# Side-chain requirements at a nanobody interface with ClpS

The site considered here on ClpS, the ATP-dependent Clp protease adapter protein of Gammaproteobacteria, posed a problem of mixed chemistry. Nonpolar side chains on its helices lay beside acidic groups and an exposed stretch of loop backbone. A binder had to cover the former without stripping water from the latter and leaving them unpaired.

Mutants of a 117-residue nanobody were each compared with the working design, meaning the best sequence up to that point. All structures and outcomes were computed, and no affinity was measured.

Target sequence: MSKDKSWLDFDHLAEDDLREALKPPSMYKVILMNDDYTPMEFVIDVLQKFFSYDVERATQLMLTVHYQGKAICGVFTAEVAETKVALVNKYARENDHPLLCTLEKA

Starting nanobody: QLQLVESGGGLVQAGGSMRLSCAASGFTGYYVMGWHRQAPGKQRELVAKIFGGSTIYDDSVKGRFTISRDNTKNTVYLQMNSLKVEDTAVYYCAAESTRRMNGPTYWGQGTQVTVSS

Backbone model:
Amino acid sequence: MSKDKSWLDFDHLAEDDLREALKPPSMYKVILMNDDYTPMEFVIDVLQKFFSYDVERATQLMLTVHYQGKAICGVFTAEVAETKVALVNKYARENDHPLLCTLEKA
Amino acid sequence: QLQLVESGGGLVQAGGSMRLSCAASGFTGYYVMGWHRQAPGKQRELVAKIFGGSTIYDDSVKGRFTISRDNTKNTVYLQMNSLKVEDTAVYYCAAESTRRMNGPTYWGQGTQVTVSS
Repeated sequence: MSKDKSWLDFDHLAEDDLREALKPPSMYKVILMNDDYTPMEFVIDVLQKFFSYDVERATQLMLTVHYQGKAICGVFTAEVAETKVALVNKYARENDHPLLCTLEKA
Repeated sequence: QLQLVESGGGLVQAGGSMRLSCAASGFTGYYVMGWHRQAPGKQRELVAKIFGGSTIYDDSVKGRFTISRDNTKNTVYLQMNSLKVEDTAVYYCAAESTRRMNGPTYWGQGTQVTVSS
């Protein structure tokens, strides 16, 4: 292992490592997709339960899903986005709804 | 019997204002209410929707049109300001079931809006 060479320019290396560590993480949009069957009230419930929206904002986003086919529910780090997608989809299937939550890189 | 009756259409000069009304009868429960319009030779397009206190508008009417609802009268309104010739269309009231995202839609007969230059 070439650890000794990694600190040949010790001040520059440590400063560069700190700058790398301080770079903002990659962010992901969590997206809710329209379908023909999920009740509108269930979509509102999902938005409140998993994304902490109040009822007014959750209703606005539900209407966006309905009118535009999809809506961005939030932007999160990869691990948080993956967790939210998994939890939403599990909750929908437990309630016998085809509602689909996805993610894409922001 | 489910019924939607539009009123308030007519002839108006460009730059003018007009208010449409939609009286709903026989609807029990909660519906997403809205307005659509159809210009001659074109497909029917969304103008605005309202559910609870939340609204959504087509980009072409944002800032000029306001949808509102009086649940005590079971009536939905469309206030149209700064009207343009391209707003000329038949305007339809719509009610959508909330039992599912794309449930059945009930339509009114329509009211003509004509904007003259």

Residues are numbered sequentially along each chain, without an antibody numbering scheme. All mutations were in the binder, whose three complementarity-determining regions are called CDR1, CDR2 and CDR3.

## CDR2 and the target helices

The first mutant, Gly52Arg, replaced a CDR2 glycine that had no persistent contact with ClpS. As a result of this mutation, predicted affinity increased. The arginine formed a salt bridge with target Glu41, probably supplying an attraction that glycine had neither the reach nor the charge to provide. Arg52 entered the working design.

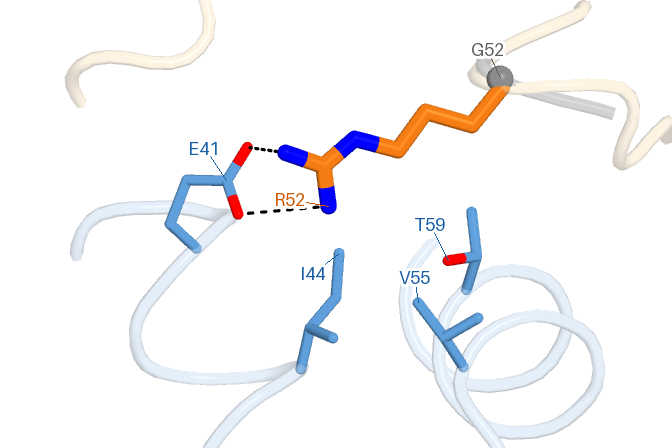
Gly52Arg is shown with the old residue in gray, the new one in orange, and target Glu41, Ile44, Val55 and Thr59 in blue. Only one of the repeated predictions is pictured each time, with dashes for its possible hydrogen bonds; a bond that most other predictions lack is treated as absent in the text.

Ser54Phe altered a nearby serine that hydrogen-bonded to the backbone of target Glu56 and rested against target Thr59 and Gln60. The mutation was unfavorable for predicted binding and was not kept. No reliable arrangement of the complex emerged, so crowding by the ring was only a plausible explanation.

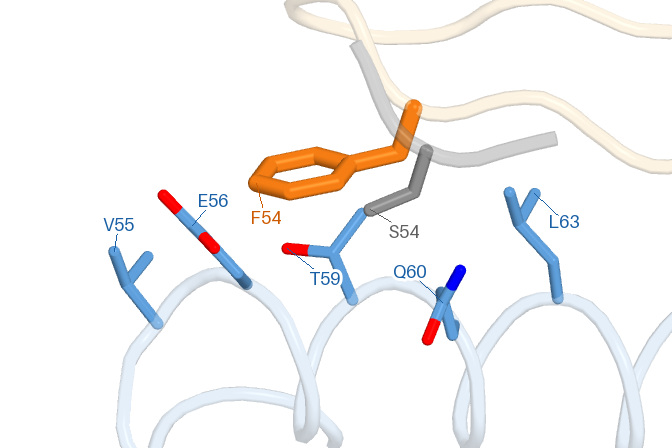
Ser54Phe is shown beside target Glu56, Thr59, Gln60 and Leu63.

Ser54Tyr replaced the same serine, next to target Glu56, Thr59 and Gln60, with a ring bearing a hydroxyl. When it was made, modelled binding went down, and serine stayed. The pose was again uncertain, but restoring a hydroxyl apparently did not compensate for aromatic bulk.

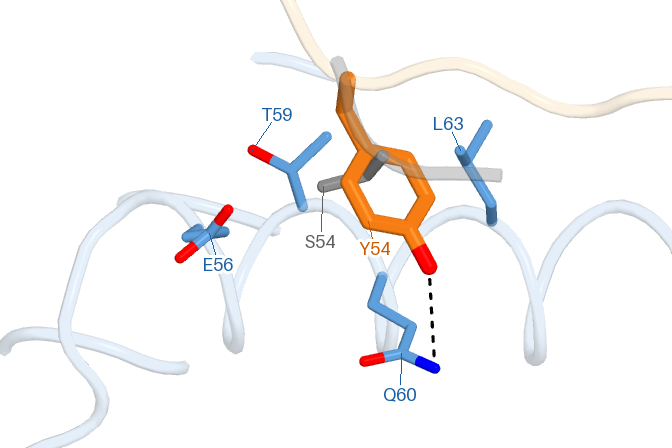
Ser54Tyr appears with target Glu56, Thr59, Gln60 and Leu63.

## CDR3 and the acidic loop

Arg100Gly removed a CDR3 side chain that lay against target Asp36 and Tyr37. It made predicted binding essentially no different, and Arg100 was retained. Glycine only grazed the target from Asp36 to Met40, and binder Glu96 lost contact with target Met40. Binder Met101, however, gained a backbone hydrogen bond with target Asp36, which may have offset these losses.

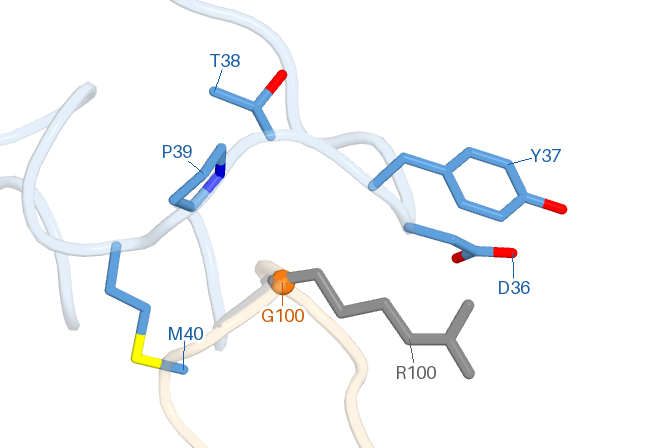
Arg100Gly is drawn along the target segment from Asp36 to Met40.

Thr98Asn/Met101Leu changed two residues that paired with the target backbone. Binder Thr98 bonded to and leaned on target Met40. Binder Met101 used its backbone to bond with target Thr38 and His66, and occupied a pocket lined by those residues, Met40, Val43, Met62 and Val65. In this mutant, the binder's predicted hold was weaker, and both mutations were dropped. Without a dependable pose or either single mutant, the loss could not be apportioned.

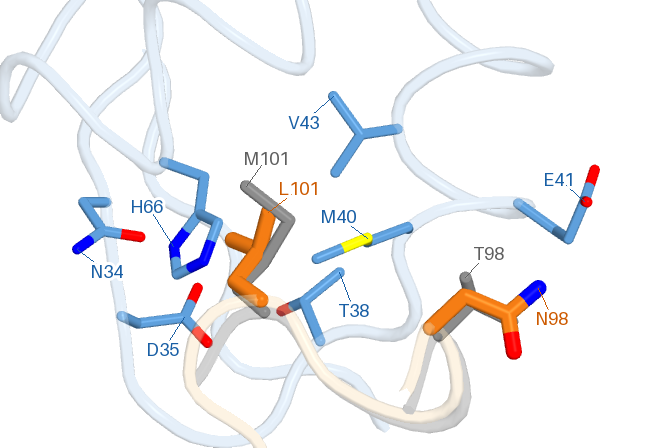
Thr98Asn/Met101Leu is shown among target Thr38, Met40, Glu41, Val43 and His66.

## The helical face around target Leu63

Ile56Ser put a small polar group in place of a CDR2 isoleucine that covered target Leu63, Thr64 and Tyr67. With serine in place, the target was predicted to be engaged far worse than by the working design, which kept Ile56. The binder could not be placed with confidence, although loss of nonpolar packing was a likely cause.

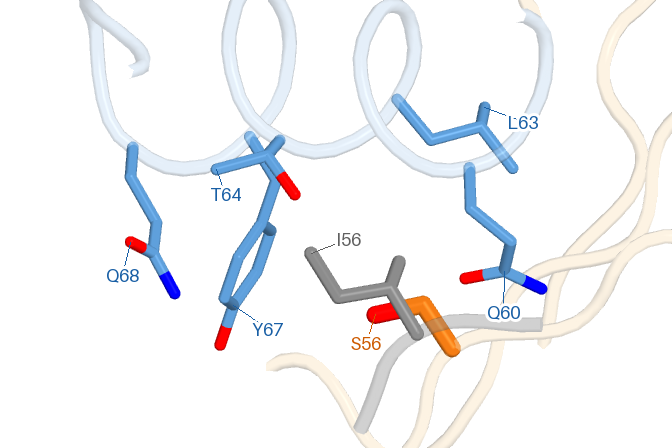
Ile56Ser appears opposite target Leu63, Thr64, Tyr67 and Gln68.

Ile56His offered a polar ring to the same patch of target Leu63, Thr64 and Tyr67. As a result, computed affinity decreased, and isoleucine again stayed. This complex was also poorly defined. The milder penalty suggested that histidine replaced some of the bulk that serine lacked, without matching isoleucine's shape or hydrophobicity.

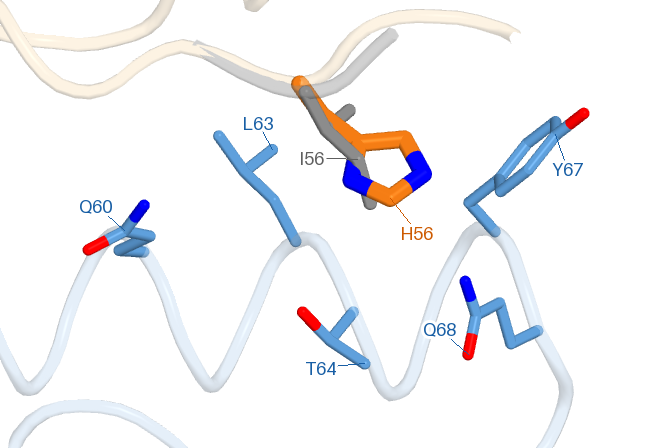
Ile56His is shown with target Leu63, Thr64, Tyr67 and Gln68.

Ser54Ala removed the hydroxyl that bonded to the backbone of target Glu56, beside target Thr59 and Gln60. The mutation was favorable for predicted binding and was carried forward. Alanine gave up the hydrogen bond but still touched both Thr59 and Gln60. That bond may not have repaid the cost of dehydrating the hydroxyl, and together with the aromatic mutants this pointed to a tight space suited to a methyl group.

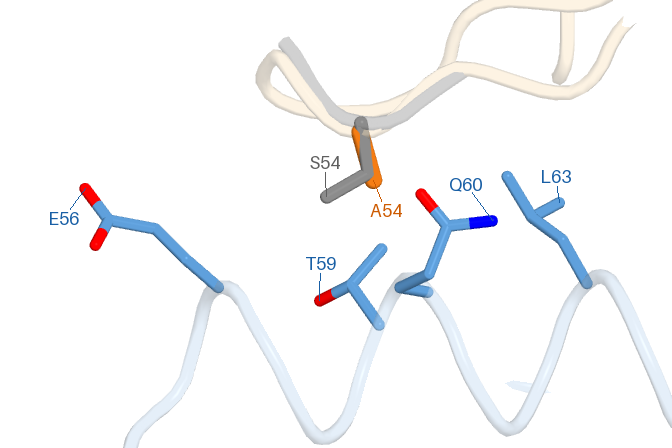
Ser54Ala is drawn beside target Glu56, Thr59 and Gln60.

## The pocket and its surroundings

Ala54Trp/Arg100His changed both the alanine against target Thr59 and Gln60 and the arginine against target Tyr37. When these mutations were made, predicted binding went down sharply, and neither was kept. No trustworthy pose was obtained. Tryptophan may have crowded position 54, as the other rings seemed to, but its effect could not be separated from that of histidine.

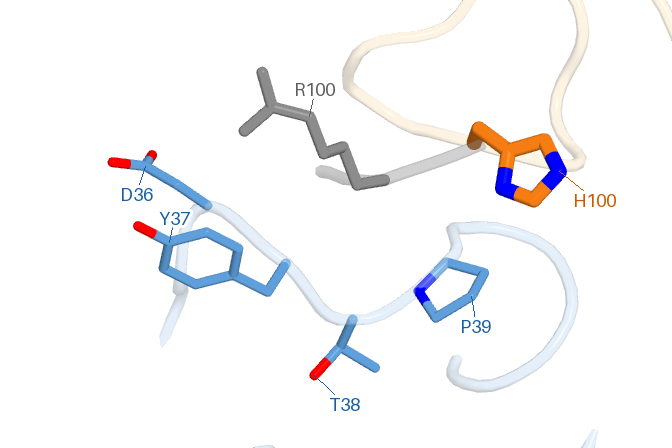
Arg100His, from Ala54Trp/Arg100His, appears with target Asp36, Tyr37, Thr38 and Pro39.

Thr55Leu/Met101Leu replaced a threonine whose backbone bonded to target Gln60, along with the methionine in the pocket. The pair made modelled binding weaker and was set aside. Both leucines preserved the backbone hydrogen bonds, but Leu101 traded packing against target Met40, Val65 and His66 for Asn34 and Asp35. Binder Asn102 gained hydrogen bonds to target Asn34, Asp35 and His66, while binder Ile56 lost contact with target Gln68. Branched leucine may have fitted the pocket less well than flexible methionine, though it was never tested alone.

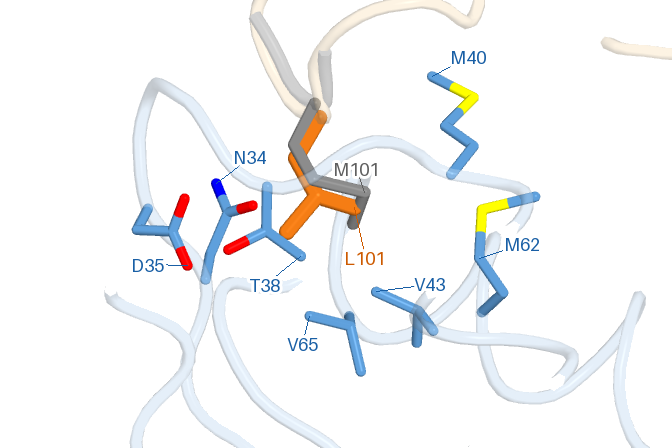
Met101Leu, from Thr55Leu/Met101Leu, is shown among target Asn34, Asp35, Met40, Val43 and Met62.

Phe51Met/Arg52Thr exchanged a ring lying across target Thr59, Met62 and Leu63 and the arginine paired with target Glu41. In this mutant, the computed hold on the target was weaker, so the working design stood. Met51 reached only Thr59, which Thr52 merely brushed. A new hydrogen bond from binder Thr98 to target Glu41 apparently could not replace the lost packing and salt bridge.

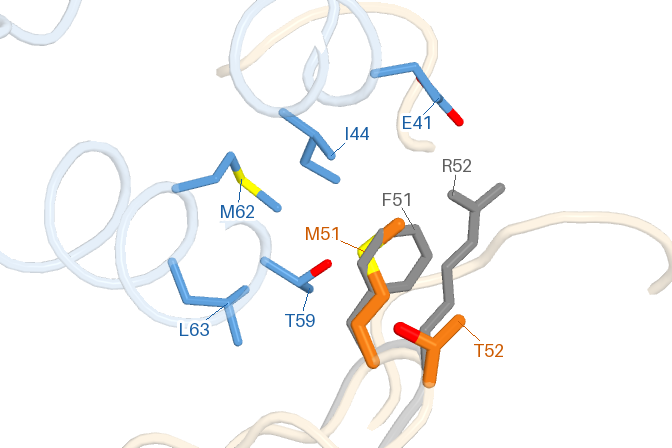
Phe51Met/Arg52Thr is drawn with target Glu41, Thr59, Met62 and Leu63.

Arg52Ser/Met101Leu altered the binder's partner for target Glu41 together with its pocket residue. With both mutations in place, predicted engagement was far worse than for the working design, and they were discarded. Ser52 made no lasting contact, and binder Ala54 parted from target Gln60. Leu101 shifted toward target Asn34 and Asp35 as before, with the same added hydrogen bonds from binder Asn102. The large penalty may have reflected simultaneous losses of charge pairing and pocket fit.

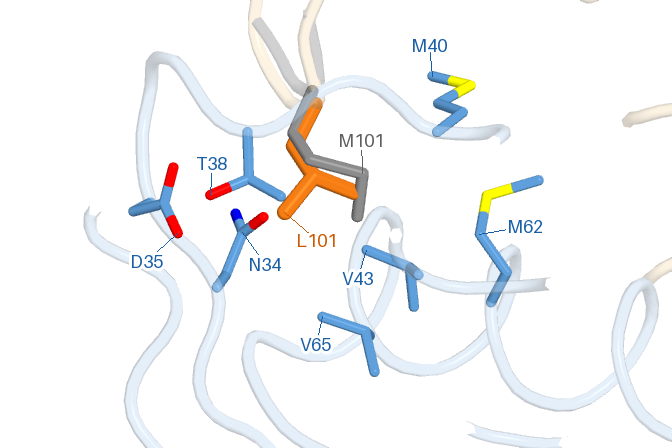
Met101Leu, from Arg52Ser/Met101Leu, appears with target Asn34, Asp35, Thr38, Met40 and Val65.

Thr98Trp enlarged the residue that touched target Met40 and paired with its backbone. As a result, expected affinity decreased, and threonine was retained. Tryptophan kept those interactions and also reached target Glu41 and Ile44, while binder Tyr57 and Met101 gained contacts with target Gln68 and Pro39, respectively. However, the binder lost its Arg52 salt bridge, its Arg100 contact with target Tyr37 and its Met101 backbone bond with target Thr38. The ring seemed to gain surface at the expense of more valuable interactions.

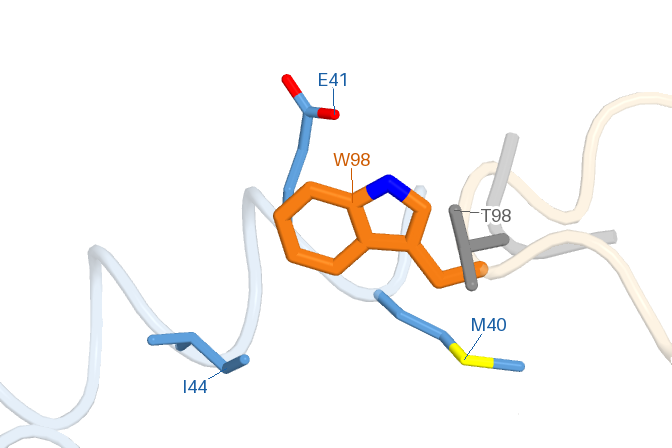
Thr98Trp is shown against target Met40, Glu41 and Ile44.

## CDR3 around target Asp36

Arg99Ala/Asn102Gly trimmed an arginine that skimmed target Tyr37 and Pro39, and an asparagine that met target Asp36 through packing and through both side-chain and backbone hydrogen bonds. The pair was strongly favorable for predicted binding and joined the working design. Ala99 lightly touched target Pro39, and Gly102 kept only the backbone bond. These contacts did not explain the gain. Glycine may have relieved strain in the loop, but neither mutation could be credited individually.

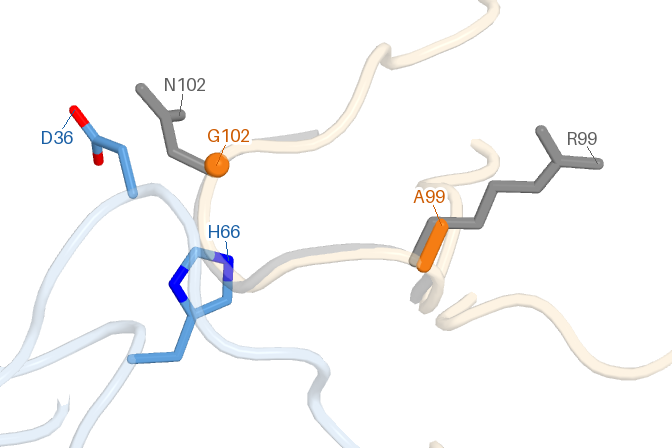
Arg99Ala/Asn102Gly is drawn with target Asp36 and His66.

Met101Tyr substituted a rigid ring for the pocket methionine, which now also touched target Asp36. When it was made, modelled binding fell steeply, and methionine stayed. Tyrosine lay against only target Asp36 and Tyr37, without the pocket contacts or the backbone bonds to target Thr38 and His66. Binder Glu96 and Arg100 also lost contacts, although binder Thr98 gained interactions with target Glu41. The ring probably could not be accommodated in the pocket in this binding geometry.

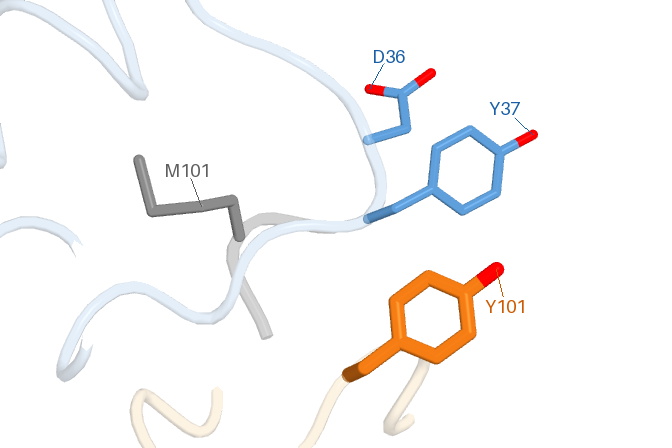
Met101Tyr is shown near target Asp36 and Tyr37, with the old binder superimposed on the new pose.

Arg100Gly was next made in the current working design, where the arginine lay against target Tyr37 and hydrogen-bonded to the backbone of target Asp36. It made predicted binding much weaker and was rejected. Glycine again only grazed the loop, and binder Met101 again gained a backbone bond with Asp36, while binder Val32 lost contact with target Leu63. A previously neutral mutation had thus become costly, perhaps because arginine now made an additional bond, or because a second glycine near binder Gly102 left CDR3 too mobile.

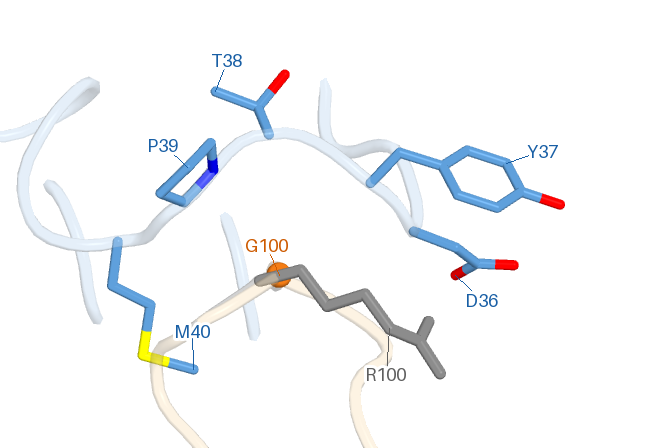
Arg100Gly appears beside target Asp36, Tyr37, Thr38, Pro39 and Met40.

## The flanks of the interface

Phe51Leu/Arg52Ile placed aliphatic side chains where the ring had covered target Thr59, Met62 and Leu63 and the arginine had met target Glu41. In this mutant, the predicted hold was weaker, and the pair was not adopted. Leu51 no longer reached Met62, Ile52 found no stable partner, and binder Ile56 lost target Gln68. Hydrophobicity alone seemed a poor substitute for the breadth of the ring and the charge of the arginine.

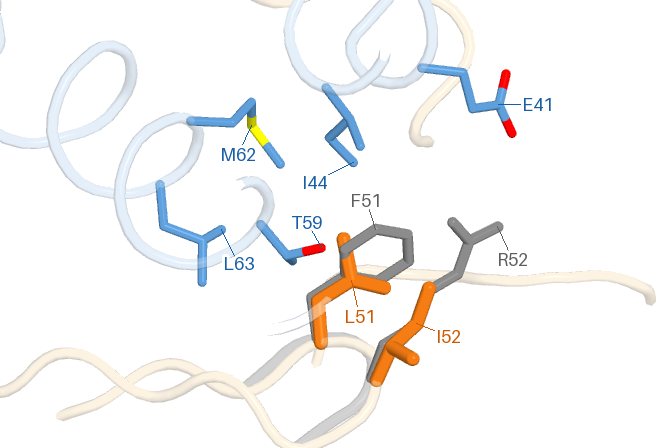
Phe51Leu/Arg52Ile is shown with target Glu41, Thr59, Met62 and Leu63.

Arg100Tyr/Met101Leu changed the arginine contacting target Asp36 and Tyr37, together with the pocket methionine. With these mutations in place, the target was predicted to be engaged worse than by the working design, which was left as it was. Tyr100 still lay on Tyr37 but lacked the bond to Asp36. Leu101 kept its backbone bonds but lost target Met40, Met62 and Val65. Either deficit could have outweighed a contact gained between binder Ile56 and target Leu63.

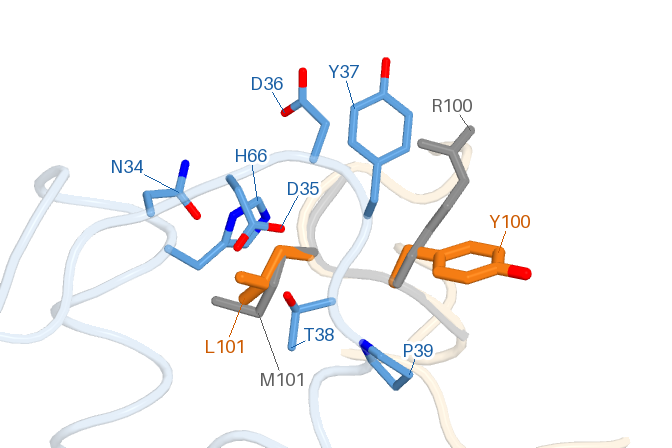
Arg100Tyr/Met101Leu is drawn with target Asp35, Asp36, Tyr37, Thr38 and His66.

Tyr30Glu/Lys49Met replaced a CDR1 tyrosine with no consistent target contact and a CDR2 lysine resting on target Tyr67. As a result, predicted affinity increased, and both mutations were kept. Met49 maintained the Tyr67 contact, and target Leu63 gained contact with binder Ile56 while losing binder Val32. Methionine may have packed there without the cost of partly burying a charge. Glu30, however, lay near the like-charged target Glu41, and neither mutation was tested separately, so the cause remained uncertain.

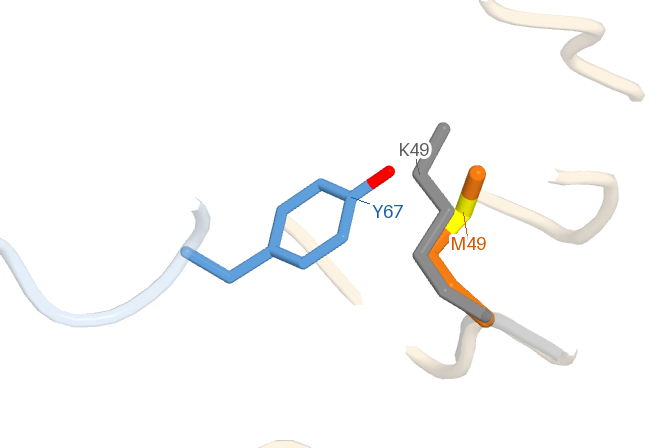
Lys49Met, from Tyr30Glu/Lys49Met, appears beside target Tyr67.

## The interface as a whole

The best design overall carried Tyr30Glu/Lys49Met/Gly52Arg/Ser54Ala/Arg99Ala/Asn102Gly and was predicted to bind far better than the starting nanobody, in a confidently modelled complex.

Its sequence was: QLQLVESGGGLVQAGGSMRLSCAASGFTGEYVMGWHRQAPGKQRELVAMIFRGATIYDDSVKGRFTISRDNTKNTVYLQMNSLKVEDTAVYYCAAESTARMGGPTYWGQGTQVTVSS

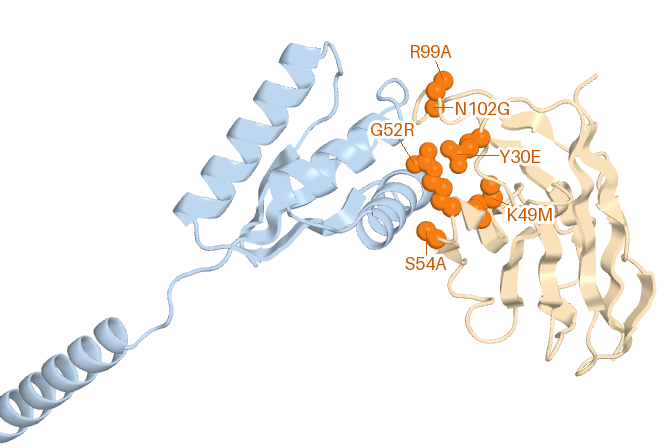
The whole complex is shown with ClpS in pale blue, the binder in pale orange, and side chains that differ from the start as orange spheres.

In CDR3, the predictions favored a flexible, unbranched methionine at binder position 101, seated among target Met40, Val43, Met62, Val65 and His66. Backbone hydrogen bonds from binder positions 98, 101 and 102 tied the loop to target Met40, Thr38 and Asp36. Threonine was preferred to tryptophan at 98, and alanine at 99 with glycine at 102 was favored as a pair, in whose presence arginine at 100 mattered greatly.

In CDR2, they favored arginine at 52 opposite target Glu41, a small nonpolar residue at 54 and hydrophobic isoleucine at 56. Support for binder Phe51 and Met49, and for Glu30 in CDR1, came only from double mutants. The predictions disfavored aromatic bulk at 54, 98 and 101, polar replacements at 56, and every tested combination containing leucine at 101. Added contacts did not raise predicted affinity when they came at the expense of the salt bridge, the backbone pairing or the fit of the pocket.